Q: A cysteine sits in a loop of Streptococcus arsenate reductase, within the site that a 93-residue minibinder is modelled to cover.

The target sequence is: MEKLRVYFNPACSKCKKLQVLLAGKDLEVDWVNYLENPLSKPDIERLLAKMGAQPSALIRLSPEEQSQFSEEDLLQMMVDNPALLNRPIVERKGAAFLCRPLEIIQEKMPDYDWSEYL

The starting binder sequence is: NNDPDDPDSEAGRAERARAFAWIKAYRLLLTARRRGLSLTDPRLIRRVFRTLRNALSIENAQIAIARFKRSAPPTIREVGRLLERRLRRFIGQ

In silico complex, binder last:
Amino acid sequence: MEKLRVYFNPACSKCKKLQVLLAGKDLEVDWVNYLENPLSKPDIERLLAKMGAQPSALIRLSPEEQSQFSEEDLLQMMVDNPALLNRPIVERKGAAFLCRPLEIIQEKMPDYDWSEYL
Amino acid sequence: NNDPDDPDSEAGRAERARAFAWIKAYRLLLTARRRGLSLTDPRLIRRVFRTLRNALSIENAQIAIARFKRSAPPTIREVGRLLERRLRRFIGQ
Repeated sequence: MEKLRVYFNPACSKCKKLQVLLAGKDLEVDWVNYLENPLSKPDIERLLAKMGAQPSALIRLSPEEQSQFSEEDLLQMMVDNPALLNRPIVERKGAAFLCRPLEIIQEKMPDYDWSEYL
Repeated sequence: NNDPDDPDSEAGRAERARAFAWIKAYRLLLTARRRGLSLTDPRLIRRVFRTLRNALSIENAQIAIARFKRSAPPTIREVGRLLERRLRRFIGQ
């Protein structure tokens, strides 16, 4: 049984749908509400490294809003304001991805059958 | 619908308003951090507070400040507590 960690906001509709999708799979899922248990700077850096991405790919700001900030600024903004973290984030042992739109899970976790729910 | 990702929802509009106000306030924090200045300096806290208050309703300011108080860095949590004290004084006037 594979272990996942999912960073989520319980009010977010995509996060709710992801809970339903994962409940039918042979997975042990650790659900982390990042608004109640904020990620440290090292936590976010670990996720970005696993994603192969820059902070701009993970922050909940429009390109226009982002344009006035460096990538280092955007990283620090997510540390300082947890509400700016985009979600849901799926973390595996050696990889991570932003599961938005939900269909990304088909590409990122092809080991499982998603066709019934998507 | 109350999906914060839906820009047409009340939750989505409120989240965007808080984000805009926070960005304006955060530039003050970034400038202080780059200069090696204390983020809890009373003058900086006053400016951050005014930025949030001027851009947000009392309710939305309370929510934004609560997010600071729950952040991971201890210094940012202290900024949140100082902003909350200012909001309480502002409301009590």

How are mutations to this binder judged?

A: Each candidate is made from the working design, the best so far, and compared with it. All structures and binding effects here come from computation, not from measurement.

Q: What does W22S do, in the binder's first helix?

A: It is computed to be strongly unfavorable. W22 rests against the target's M77, D80, N81 and L84, whereas with serine the binder cannot be placed reliably. A small hydroxyl side chain presumably cannot stand in for the broad indole ring.

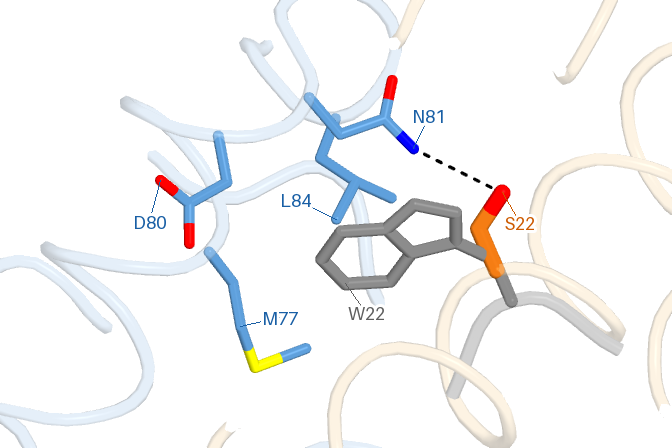
W22S is shown beside target M77, D80, N81 and L84, with the old side chain gray, the new one orange and target residues blue. In every panel, a dashed line is a polar contact in that particular model; the discussion ignores those that don't recur across predictions.

Q: And W22I, a hydrophobic side chain in the same place?

A: It also comes out far behind in the prediction, again without a trustworthy arrangement of the complex. Hydrophobicity alone seems insufficient: branched isoleucine lacks the flat face that tryptophan spreads from the target's M77 to L84.

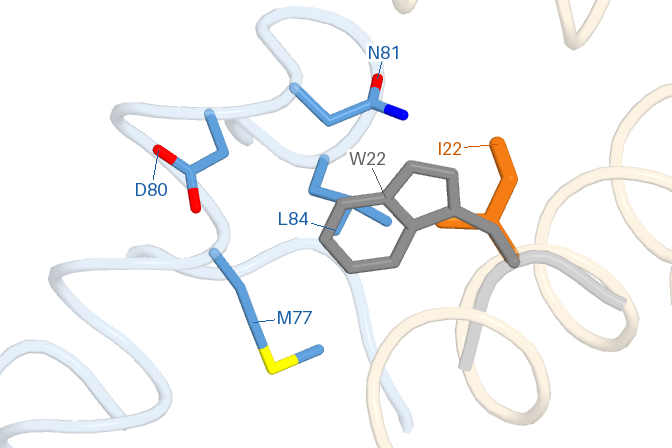
W22I is shown with target M77, D80, N81 and L84.

Q: What about F20P, in the same helix?

A: It is about level by the score, so the working design stays. F20 only grazes the target's E65, and proline makes no lasting contact. Elsewhere, some hydrogen bonds appear and some packing disappears. Proline usually strains a helix, but no net cost shows here.

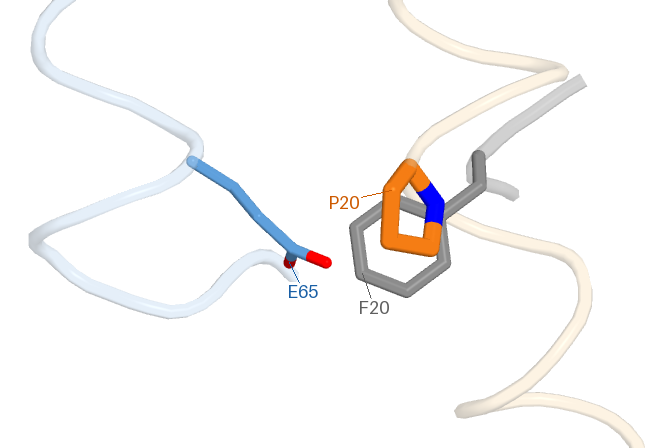
F20P is shown with target E65.

Q: How does I23A fare, one turn along?

A: It is strongly favored by the calculation and becomes the working design. I23 lies against the target's L61, E65 and F69; alanine keeps L61 and F69 but leaves the charged E65. In the binder's N-terminal loop, P4 and D5 now touch target C12, and D3 hydrogen-bonds to the backbone of target S13. Binder R33 and P73 give up contacts, including the R33 salt bridge to target D80. A smaller side chain may let the helix, and with it the loop, settle more comfortably.

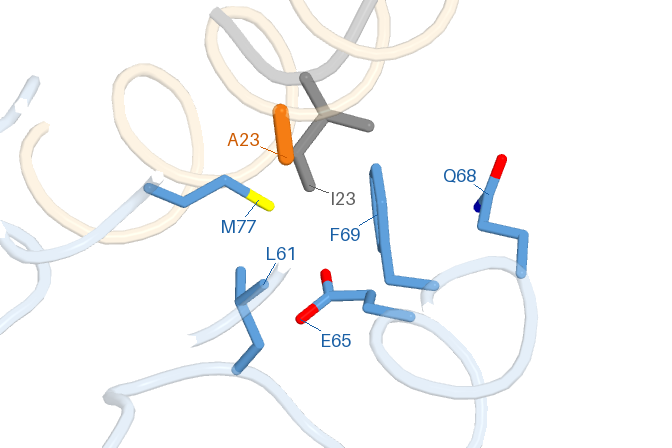
I23A is shown among target L61, E65, Q68, F69 and M77.

Q: Within that binder loop, what happens with P4D?

A: The candidate is inferior by the score. Proline's packing against target A11 and C12 gives way to a salt bridge with target R87, while binder E15 loses its own bridge to that arginine. The aspartate may merely swap one charge pair for another, at the price of proline's fit and rigidity.

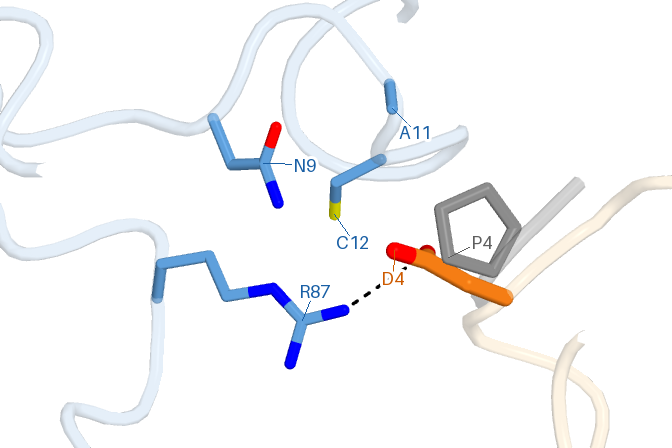
P4D is shown near target N9, A11, C12 and R87.

Q: And D5W, next door?

A: The calculation disfavors it heavily. D5 touches the target's C12, hydrogen-bonds to the backbone of its S13 and K14, and forms salt bridges with its R87 and R100. Tryptophan lies against target N9, A11, C12 and R87 but makes none of those polar bonds. Backbone amides and arginines are natural partners for a carboxylate, and a neutral ring apparently cannot satisfy them.

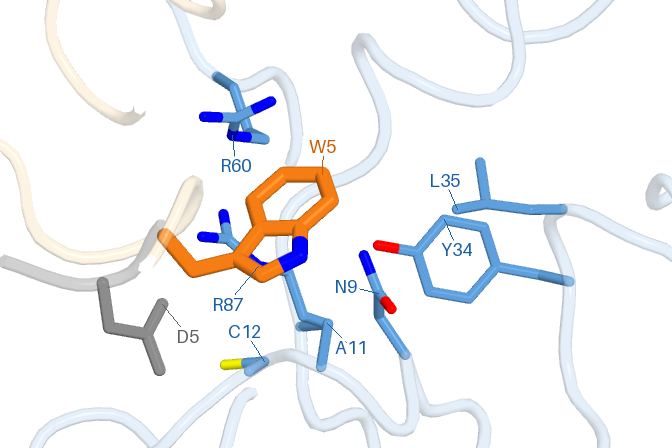
D5W is shown with target residues including N9, A11, C12 and R87.

Q: Back on the first helix, what does A19N give?

A: It comes out ahead in the prediction and joins I23A in the working design. Alanine only brushes the target's R60, L61 and L84, whereas asparagine sits against L84. The extra reach probably fills a little empty space, since no new hydrogen bond to the target appears.

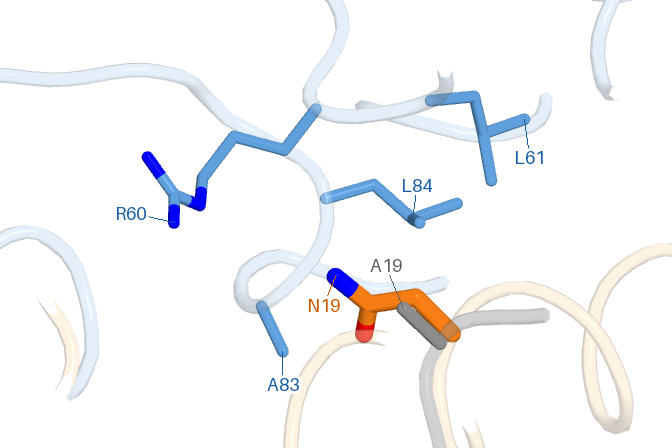
A19N is shown beside target R60, L61, A83 and L84.

Q: What about P73S, in the loop before the binder's fourth helix?

A: This mutation is computed to be favorable and is carried forward too. Proline presses on target D80, which serine hardly reaches, but binder S71 gains a hydrogen bond to the D80 backbone. A more flexible loop may allow that bond. The gain comes despite losses elsewhere: binder D3 with the backbone of target S13, binder P4 with target A11, and binder E15 with target R87.

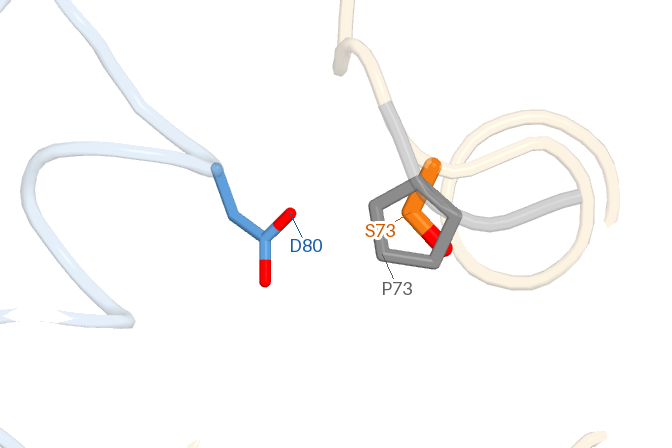
P73S is shown next to target D80.

Q: How does R67N do, on the third helix?

A: It is disfavored by the calculation. Arginine lies along the target's N81 and A83, while the shorter asparagine reaches only N81. Binder S71 also loses its bond to the backbone of target D80. The N-terminal loop regains some contacts, but these seem not to offset the lost reach.

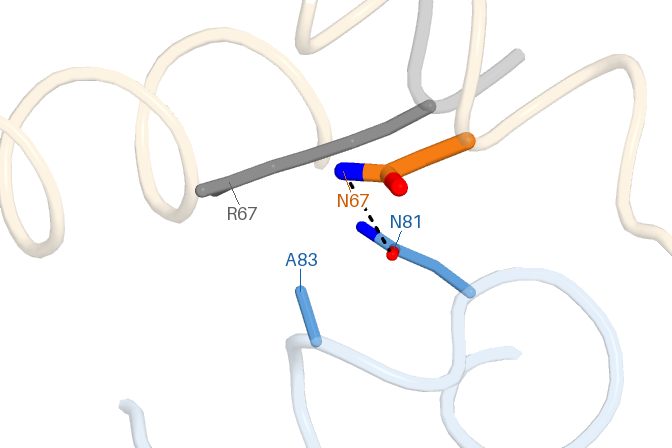
R67N is shown with target N81 and A83.

Q: And Y26L, on the first helix?

A: By the score, it is far inferior. Tyrosine rests on the target's M77 and D80 and hydrogen-bonds to D80; leucine retains only M77. The spot appears to suit a ring with a polar tip, although this mutation cannot separate the ring's contribution from the hydroxyl's.

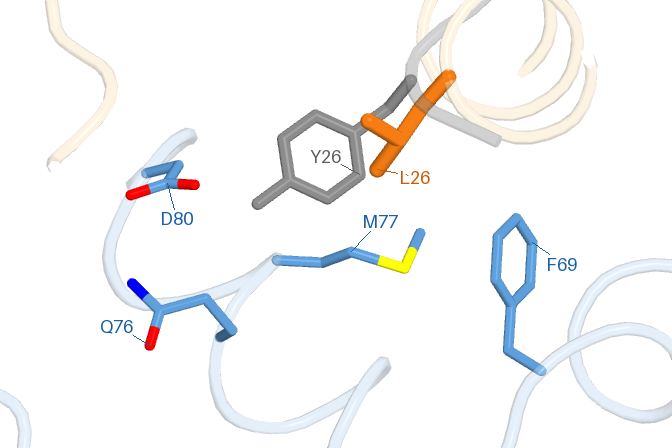
Y26L is shown among target F69, Q76, M77 and D80.

Q: What does the neighboring R27F do?

A: The prediction is essentially unchanged, and R27 stays. Both side chains lie against the target's Q68 and F69, but only arginine hydrogen-bonds to Q68. Either that bond adds little, or aromatic packing makes up for it.

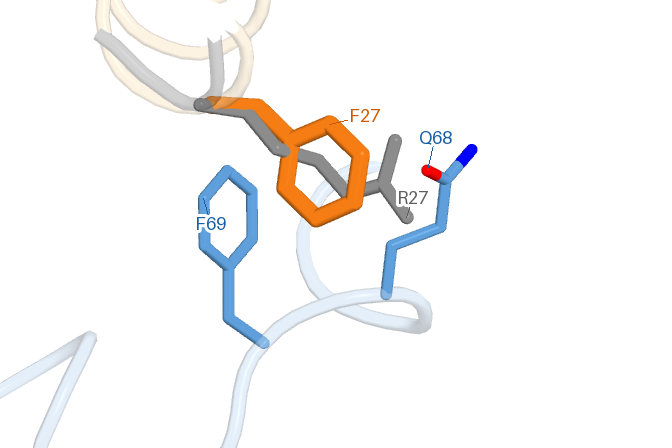
R27F is shown beside target Q68 and F69.

Q: Returning to binder position 22, how does W22T compare?

A: It comes out far behind the working design in the prediction. Threonine loses tryptophan's contacts with target M77 and D80 and only skims N81 and L84. Binder Y26 shifts its hydrogen bond to the backbone of target D80, and binder S71 loses a bond to that residue. This suggests that tryptophan also keeps its neighbors in position.

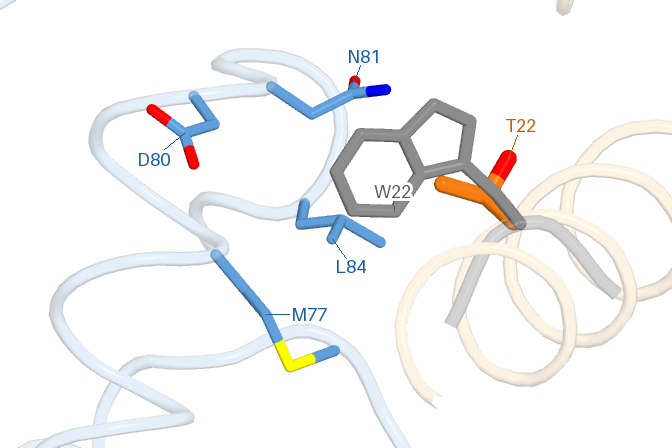
W22T is shown with target M77, D80, N81 and L84.

Q: What about E78R, a charge reversal on the binder's fourth helix?

A: It is computed to be roughly neutral and is not kept. Neither glutamate nor arginine engages the target consistently, which probably explains why the charge matters so little.

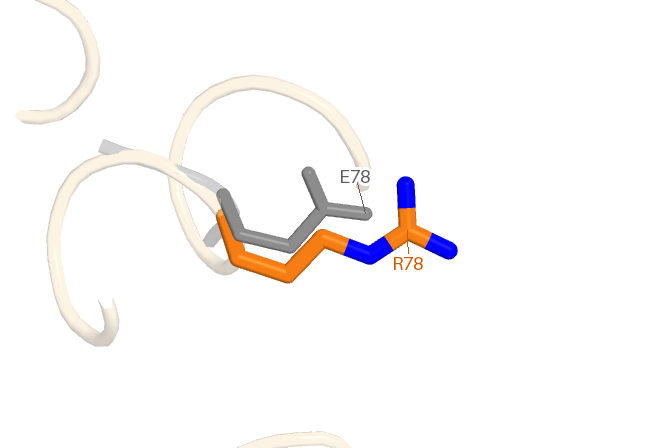
E78R is shown with no target residue close enough to be drawn.

Q: And E15L, on the first helix?

A: That mutation is computed to be unfavorable. Glutamate forms a salt bridge with target R60; leucine still touches the arginine but cannot pair with its charge. Binder F20 and A23 gain packing while L30 and S71 lose contacts, so the missing bridge is a likely cause, though perhaps not the only one.

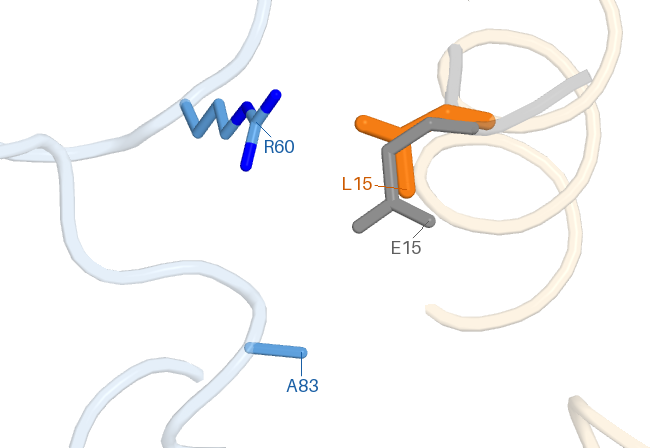
E15L is shown near target R60 and A83.

Q: What happens with W22Q, a fairly long polar side chain?

A: It is strongly disfavored by the calculation. Of the target patch that tryptophan covers, glutamine keeps just a faint touch on N81. Binder A23 also loses target F69, and a salt bridge from binder R33 to target D80 brings no rescue. Taken with serine, isoleucine and threonine, this points to a need for a large aromatic surface.

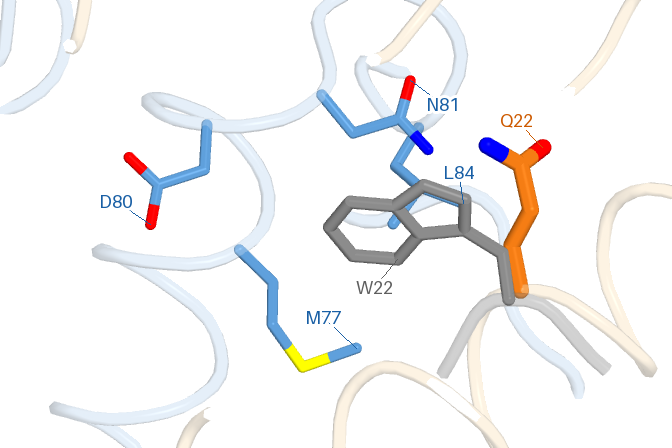
W22Q is shown with target M77, D80, N81 and L84.

Q: How does L30R fare, farther along that helix?

A: It is much inferior by the score. Leucine nestles against the target's F69 and D73. Arginine forms a salt bridge with D73 and touches target Q76, but leaves F69. Nonpolar cover for that ring seems worth more than the new charge pair, perhaps because binder R34 already pairs with target D73.

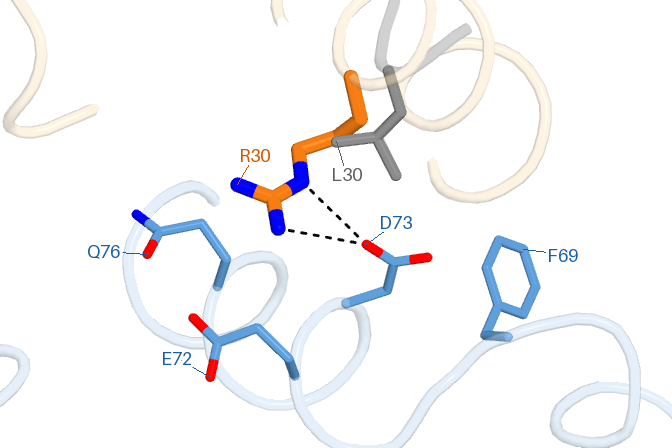
L30R is shown among target F69, E72, D73 and Q76.

Q: Which design stands best overall?

A: The one carrying I23A, A19N and P73S. It comes out far ahead of the start in the prediction, and its interface is modelled with confidence.

Its sequence is: NNDPDDPDSEAGRAERARNFAWAKAYRLLLTARRRGLSLTDPRLIRRVFRTLRNALSIENAQIAIARFKRSASPTIREVGRLLERRLRRFIGQ

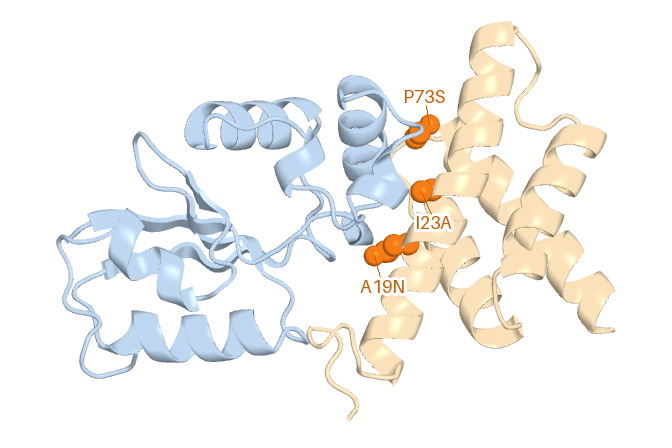
The whole final complex is shown with the target pale blue, the binder pale orange and the side chains that differ from the start as orange spheres.

Q: So what does this target want from a binder?

A: The predictions favor an interface carried by the binder's first helix and anchored by its N-terminal loop. On the helix, they favor tryptophan at 22 and tyrosine at 26 over the target's M77 and D80, a small alanine at 23 against target L61 and F69, and nonpolar leucine at 30, also against F69. Asparagine at binder position 19 is preferred to alanine beside target L84.

Acidic side chains are favored at binder position 5, facing the target's S13 and K14 backbone and its R87 and R100, and at position 15, facing target R60. Supporting preferences in the binder are proline at 4, a long arginine at 67 and serine at 73, while positions 20, 27 and 78 tolerate the mutations tried.

The predictions argue against shrinking the aromatics at binder positions 22 and 26, replacing the acids at 5 and 15 with hydrophobic side chains, crowding position 23, or trading existing packing for a new salt bridge at 4 or 30.